Residue replacements in a nanobody designed against a DUF1653 protein

Target, a DUF1653 domain-containing protein from a Candidatus Saccharibacteria bacterium: MNENPSYVECRERLFRAGRAVPVGSVWRHYKGSLYLIEGINLDSTAFEPRIGYRPTEQRGVSFSRLMSEWFEVIPLESGRSVPRYIPADKPYSS

Starting nanobody (VHH): QVQLQESGGGLVQAGGSLRLSCAASGSITDDDIMGWYRQAPGKQREFVAISYRGAAFYAGSVKGRFTISRDNAKNTVYLQMNSLEPEDTAVYYCNVVRGRESYWGQGTQVTVSA

Here is the predicted structure of the unmutated complex.
Amino acid sequence: MNENPSYVECRERLFRAGRAVPVGSVWRHYKGSLYLIEGINLDSTAFEPRIGYRPTEQRGVSFSRLMSEWFEVIPLESGRSVPRYIPADKPYSS
Amino acid sequence: QVQLQESGGGLVQAGGSLRLSCAASGSITDDDIMGWYRQAPGKQREFVAISYRGAAFYAGSVKGRFTISRDNAKNTVYLQMNSLEPEDTAVYYCNVVRGRESYWGQGTQVTVSA
């Protein structure tokens, strides 16, 4: 039987998730679409952070994805692997 | 362009530890997403850990056993791997995401024998 984390540990997991993927930030999916981060919750079974998000251009739709999956790489047909999402609001190095 | 070079892989018995290093050819800042991924034979490359804006995240299968750290002054990211299991056997790749670009190293082999 797996032990549930304490509420202190739950708050720490949410804090770390929010530092990496801030609510209100915009991220670019590898296919080009932009997504707004609406919230972060813990999965109630495994207590892992989940990212709540929607397309920037679509209201009334809300998606959820584990933070570990948020940062996964996607294999393309070309054979290259790219991150599923990258930040869209950050300055780039020239 | 960012060039990445992994080192520190090798053969270790189950329960052992290894420390991987990834040296980057250019300056690294907290706005760069630094990460480790791994690929076992016949499987897709999978997420292991990332370091971004002072936070670290781990795949569930390695949480509590692996620790990512970074030293921006040395342009280096590390992966401390403890309590290694045979299922951790894979080529480990360093990754840096900067803006719209993603850069990969050539990989370092980690083999964990029973």
């Amino acid at each position: 039987m797996n032990e549930n984390p304490s509420y202190v540990e739950c708050r720490e997991r949410l804090f770390r998730a929010g530092r990496a993927v801030p609510v209100g930030s915009v991220w670019r999916h590898y296919k080009g679409s932009l997504y707004l981060i609406e919230g972060i919750n813990l999965d109630s079974t495994a207590f892992e952070p989940r990212i709540g998000y929607r397309p920037t251009e679509q209201r009334g739709v809300s998606f959820s994805r584990l933070m570990s999956e948020w940062f996964e790489v996607i294999p393309l047909e070309s054979g290259r692997s790219v991150p599923r999402y990258i930040p869209a609001d950050k300055p780039y190095s020239s | 362009q960012v060039q990445l070079q992994e080192s520190g892989g090798g053969l270790v018995q189950a329960g052992g530890s290894l420390r991987l290093s990834c040296a980057a050819s250019g300056s690294i800042t907290d706005d760069d997403i630094m990460g480790w991924y791994r690929q076992a034979p016949g499987k897709q490359r999978e997420f292991v850990a990332i370091s971004y804006r002072g936070a670290a995240f781990y795949a569930g299968s390695v949480k509590g056993r692996f620790t990512i750290s970074r030293d921006n002054a040395k342009n280096t990211v590390y992966l401390q791997m403890n309590s290694l299991e045979p299922e951790d056997t894979a080529v480990y790749y360093c990754n840096v995401v900067r803006g719209r670009e993603s850069y990969w190293g050539q990989g370092t082999q980690v083999t964990v024998s029973a």

Residues are numbered sequentially along each chain, not by an antibody scheme. Every structure and binding effect described here was computed, not measured.

The site combined helical target residues (R13, R16, A17, R19, A20, M67, S68, F71) with strand residues such as W27, V73 and much of R80 to P87. In the starting design, the binder's CDR2 lay against the helices, its framework residues Y37, R45, F47 and W104 covered the area around target F71 and V73, and its CDR3 reached target P83 and I86. Each candidate was made from and compared with the current lead, meaning the best design so far.

(1) The first candidate combined I33R in CDR1 with A55E in CDR2. I33 had rested on target W27 and P87, and A55 on target R19. It ranked far better than the start and became the current lead. The pose shifted, with R33 lying against target F71 and hydrogen-bonding to its backbone, while E55 contacted target R16 and formed a salt bridge with target R19. An acid beside these arginines was a plausible source of the gain, although neither replacement was tested alone.

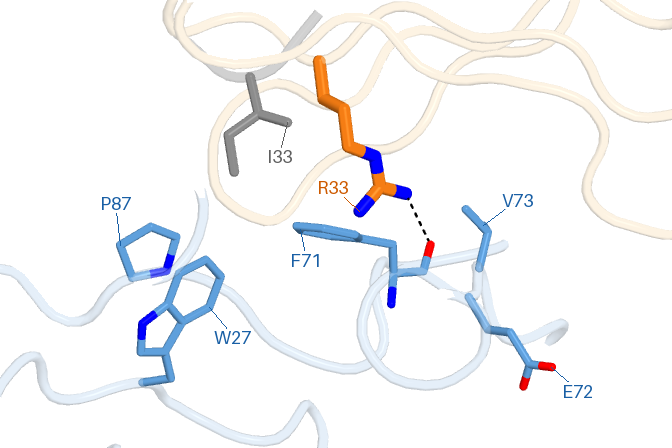
I33R with target W27, F71 and P87, with the old side chain gray, the new one orange and target residues blue. Dashes in these pictures mark polar contacts in a single prediction; the text follows the consensus of the predictions, so the two can differ.

(2) D30S in CDR1 was paired with E101D in CDR3. D30 had no stable contact, and E101 only grazed target R80 and P83. The ranking hardly moved, and neither replacement was kept. S30 likewise found no partner and D101 only brushed target R80, leaving the interface much as it was.

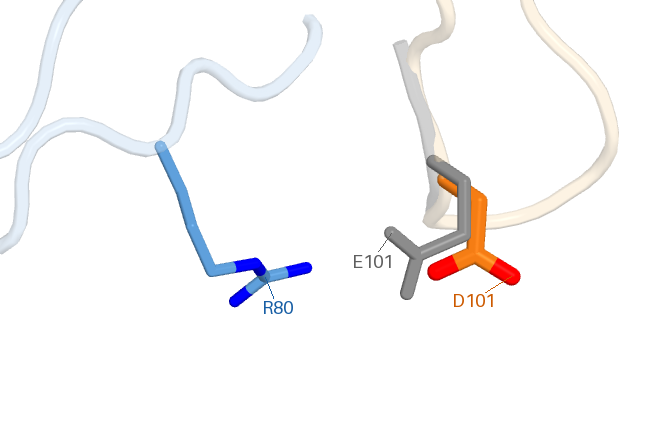
E101D beside target R80.

(3) R53E reversed the charge of a CDR2 residue that lay against target A20 and hydrogen-bonded to its backbone. This was predicted to weaken binding greatly. E53 lost those contacts and made only glancing contact with target R19. Glutamate cannot donate a hydrogen bond as arginine does, which may have contributed, and it gained no salt bridge in exchange.

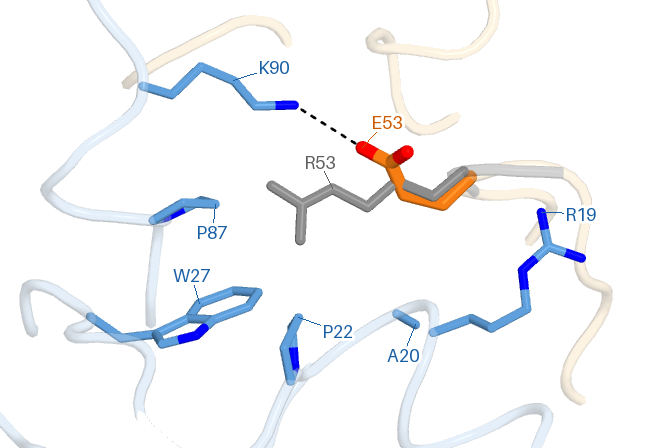
R53E with target R19, A20, P22 and W27.

(4) E101D returned, now with D32N in CDR1. D32 had no lasting contact, and E101 lay at the fringe of target R80 and P83. The modelled interaction got stronger, and both replacements entered the current lead. N32 did not engage the target, but D101 formed a salt bridge with target R80, as did binder D31 with target K90. Binder R100 also reached target Y92, and binder S102 paired backbone to backbone with target S81. Since candidate 2 had gained nothing, D32N may have acted indirectly, alone or together with E101D.

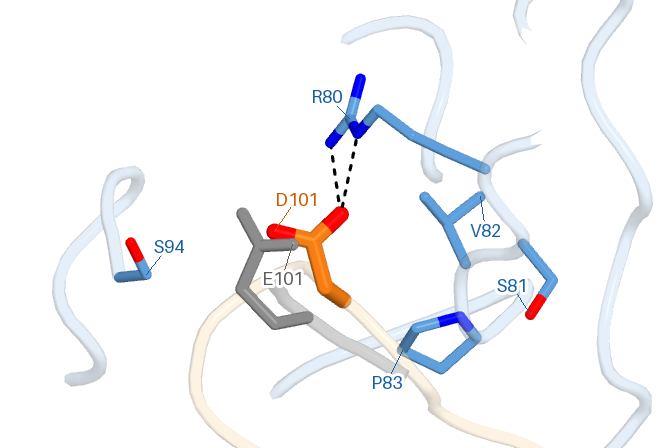
E101D with target R80, S81, V82 and P83.

(5) S102N altered a CDR3 serine whose hydrogen bonds all went to target S81. The replacement was predicted to be helpful and was carried forward. N102 bonded to the backbone of target S81, used its own backbone to bond to target R80, and leaned on target P83. Binder Y37 and R45 regained contact with target V73, although the salt bridge from binder D31 and the hydrogen bond from binder R33 disappeared. The larger amide probably fitted this strand more fully.

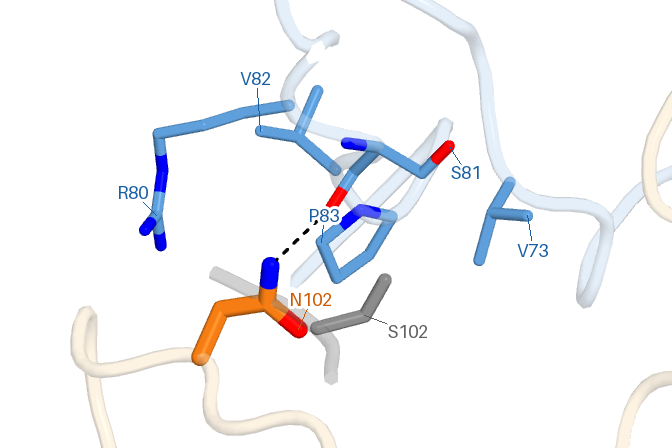
S102N with target V73, R80, S81 and P83.

(6) R33L put leucine in place of the CDR1 arginine resting on target F71. It was predicted to be harmless but no improvement, so the current lead kept R33. L33 contacted the same ring, suggesting that the positive charge was dispensable here.

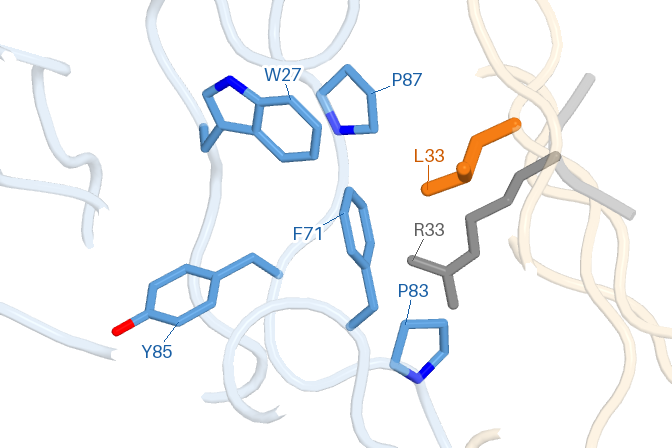
R33L with target W27, F71 and P87.

(7) E55Y and F57M were made together in CDR2. E55 had engaged target R16 and R19, while F57 covered target R16, A17, A20 and M67. The candidate ranked far worse. Y55 took over the patch that F57 had occupied, and M57 lay against target M67, S68 and F71. Loss of the salt bridge to target R19 and of some framework packing may explain the drop, but the two replacements could not be separated.

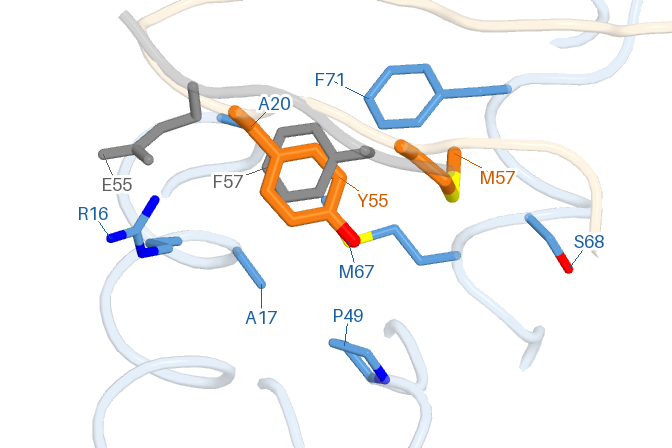
F57M and E55Y with target R16, A17, A20, M67 and F71.

(8) This candidate carried Y52E in CDR2 and G99L in CDR3. Y52 had sat among target A20, W27 and F71, whereas G99 scarcely reached target I86. The modelled interaction got much weaker. Both new side chains made only marginal contacts, and binder R53 lost its hold on target A20. The likelier cause was the exchange of an aromatic ring for a charge on a nonpolar surface.

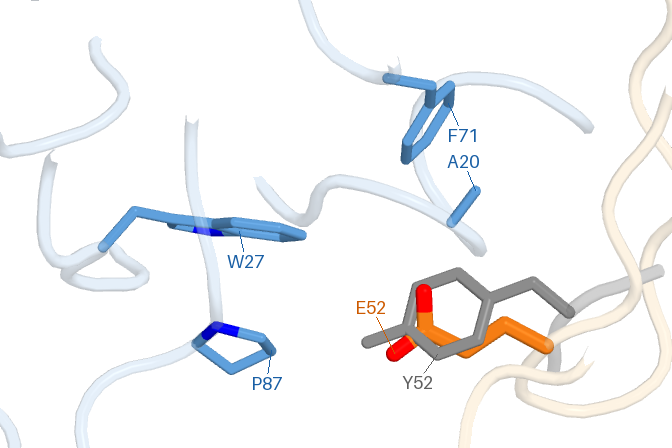
Y52E with target A20, W27, F71 and P87.

(9) R33M and F57S changed the binder's CDR1 contact with target F71 and its CDR2 ring over target R16, A17, A20 and M67. Together they were predicted to be very harmful. M33 spread across target W27, F71 and P87, but S57 only skimmed the helices. Because position 33 had accepted leucine, the uncovered helical patch was the more probable explanation.

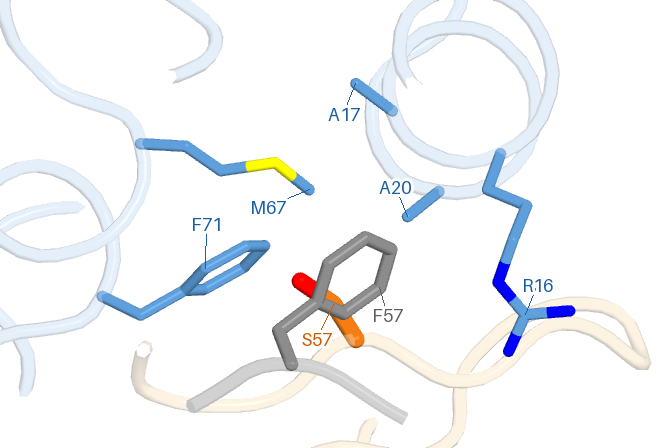
F57S with target R16, A17, A20 and M67.

(10) R53L in CDR2 accompanied G99N in CDR3. R53 had bonded to the backbone of target A20, and G99 lay just within reach of target I86. The pair ranked worse than the current lead. L53 hydrogen-bonded through its backbone to target R19, N99 had no steady partner, and binder Y52 came away from target W27 and F71. As in candidate 3, removing the arginine may have unsettled CDR2.

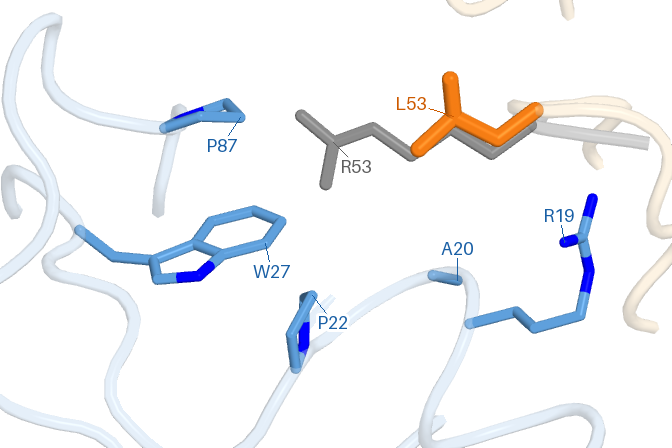
R53L with target R19, A20, P22 and W27.

(11) Y52T and N102G shortened a CDR2 residue touching target A20, W27 and F71 and a CDR3 residue touching target R80, S81 and P83. Predicted binding weakened sharply. In a shifted pose, T52 retained only target F71, G102 paired with the backbone of target S81, and binder Y37 lost its contacts with target F71 to V73. Trimming both loops probably removed support for the earlier orientation.

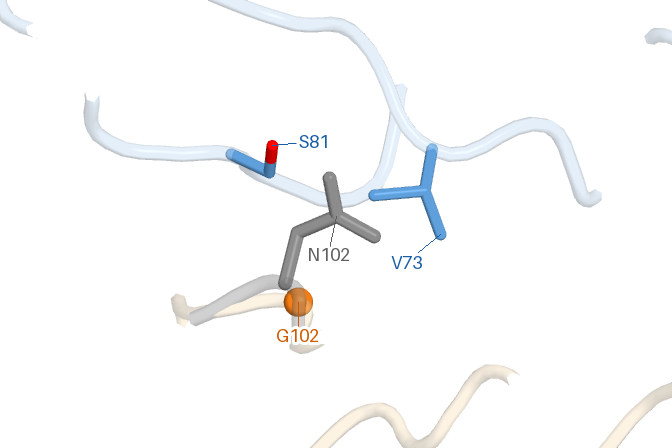
N102G with target V73 and S81, the old binder laid onto the new pose.

(12) R33I restored the starting CDR1 residue, alongside G54S in CDR2. R33 had touched target F71, and G54 had no consistent contact. The candidate ranked about level with the current lead and was not adopted. I33 returned to target W27 and P87, S54 grazed target R19, and binder R53 let go of target A20. This pointed to A55E as the main contributor in candidate 1, and suggested that the contact with target A20 could not fully explain the value of R53.

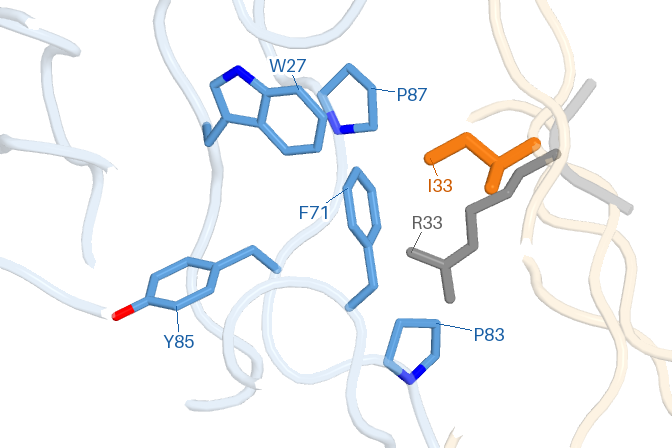
R33I with target W27, F71 and P87.

(13) R33P and E55G replaced the CDR1 arginine on target F71 and the CDR2 glutamate on target R16 and R19. The modelled interaction got weaker. P33 met target P87, while G55 had little contact and no salt bridge. Given the tolerance seen at position 33, the missing acid was the likelier cause, though proline and glycine can also alter loop shape.

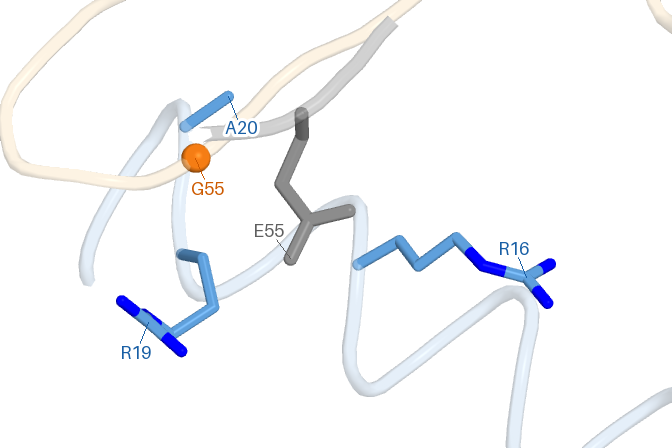
E55G with target R16, R19 and A20.

(14) Y52R alone replaced the CDR2 ring lying among target A20, W27 and F71. It ranked far worse. R52 still touched target W27 and hydrogen-bonded to the backbone of target A20, while binder R53 lost its contacts there. This result isolated position 52 and suggested that a flexible, charged chain was a poor substitute for a broad aromatic face.

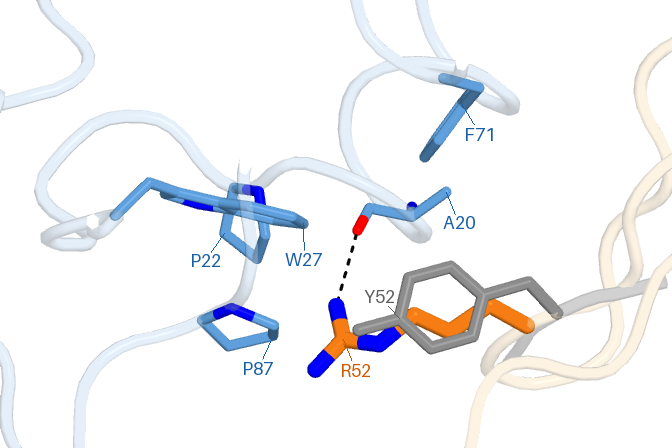
Y52R with target A20, W27 and F71.

(15) Two conservative replacements, I50L in CDR2 and N102Q in CDR3, were combined. I50 had pressed against target F71, and N102 had engaged target R80, S81 and P83. They were predicted to weaken binding. L50 stayed on target F71, and Q102 kept target S81 and P83 and added V82, but the hydrogen bond to target R80 was gone. Binder V97 also left target P83. The longer amide may have fitted less well, although a cost from leucine's different branching was not excluded.

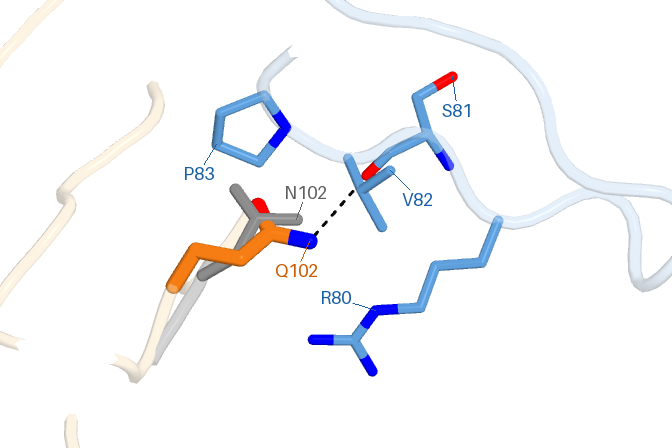
N102Q with target R80, S81, V82 and P83.

(16) I50E and A56F both fell in CDR2, where I50 touched target F71 and A56 had no stable contact. This candidate ranked far worse. No reliable pose emerged, so its contacts could not be read. A charge next to target F71 was a plausible cause, as was the added bulk at binder position 56.

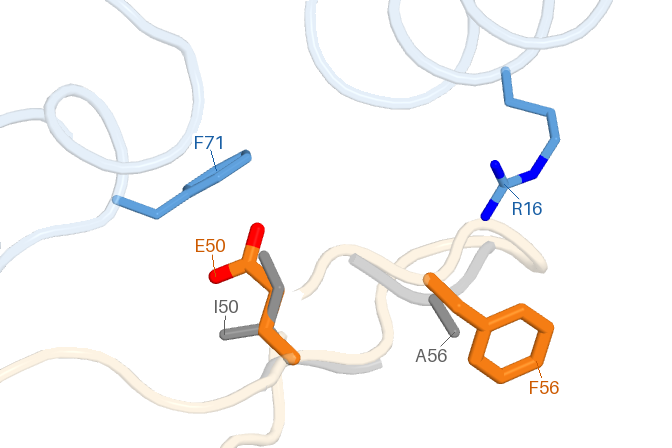
I50E and A56F with target R16 and F71, the variant laid onto the earlier design's pose.

(17) I50N was combined with G99L, changing the CDR2 contact with target F71 and the CDR3 glycine near target I86. The combination was predicted to be very harmful, and again the binder could not be placed with confidence. Candidates 16 and 17 shared a polar residue at position 50, which suggested a need for a nonpolar one, though neither isolated it.

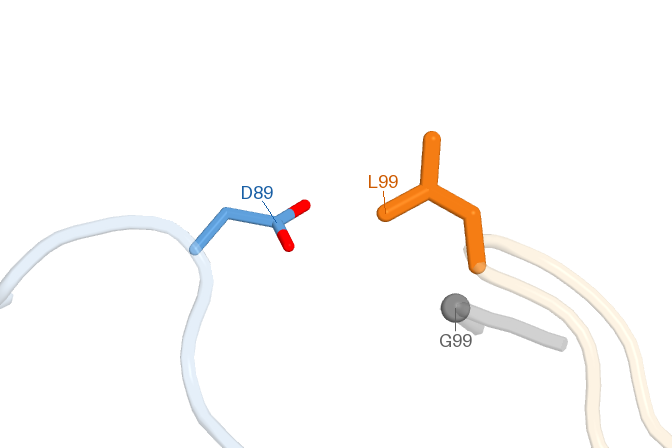
G99L with target D89, the variant laid onto the earlier design's pose.

(18) G99Y added a large ring to the CDR3 position that had only brushed target I86. Predicted binding was essentially unchanged, and the current lead stood. Y99 lay against target D89, K90 and P91, but these extra contacts brought no evident benefit. The tolerance of bulk here made G99L a less likely cause of the losses in candidates 8 and 17.

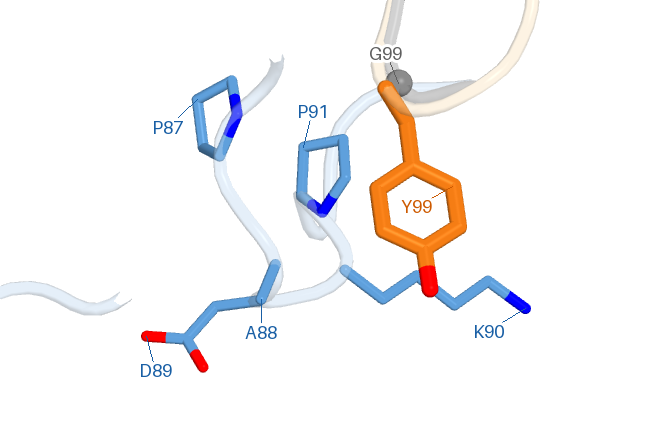
G99Y with target D89, K90 and P91.

The best design overall was candidate 5, carrying D32N, I33R, A55E, E101D and S102N. It ranked far better than the start, and its interface was predicted with confidence.

Final sequence: QVQLQESGGGLVQAGGSLRLSCAASGSITDDNRMGWYRQAPGKQREFVAISYRGEAFYAGSVKGRFTISRDNAKNTVYLQMNSLEPEDTAVYYCNVVRGRDNYWGQGTQVTVSA

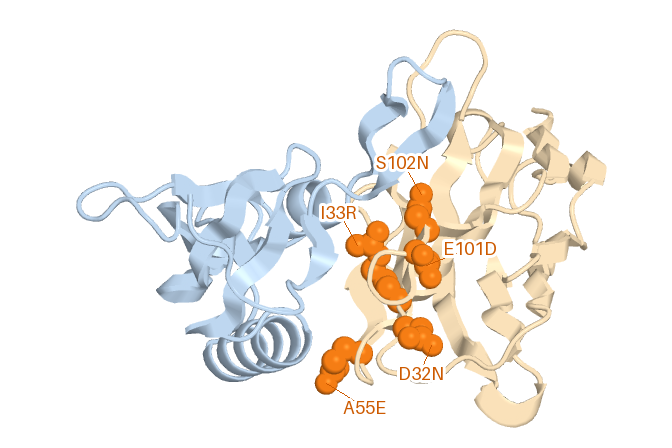
The whole final complex, with the target pale blue, the binder pale orange and side chains that differ from the start as orange spheres.

Against this target, the predictions favored a CDR2 that paired nonpolar packing with specifically placed charges. That meant isoleucine at binder position 50 against target F71, an aromatic ring at 52 over target A20 and W27, and another at 57 over target R16, A17, A20 and M67. An acid was favored at binder position 55, beside target R16 and R19, whereas arginine was preferred at 53.

Along the target's strand, the predictions favored asparagine at binder position 102, with D101 facing target R80 when accompanied by binder N32. Framework residues Y37, R45, F47 and W104 completed the interface around target F71, V73 and S81, but were never varied. Binder position 33 accepted arginine, leucine or isoleucine, and position 99 accepted tyrosine without gain. On these predictions, the changes to avoid were loss of the ring at binder position 52 and an acid at 53, and, on the evidence of paired replacements, a polar residue at 50, loss of the acid at 55 or loss of the ring at 57.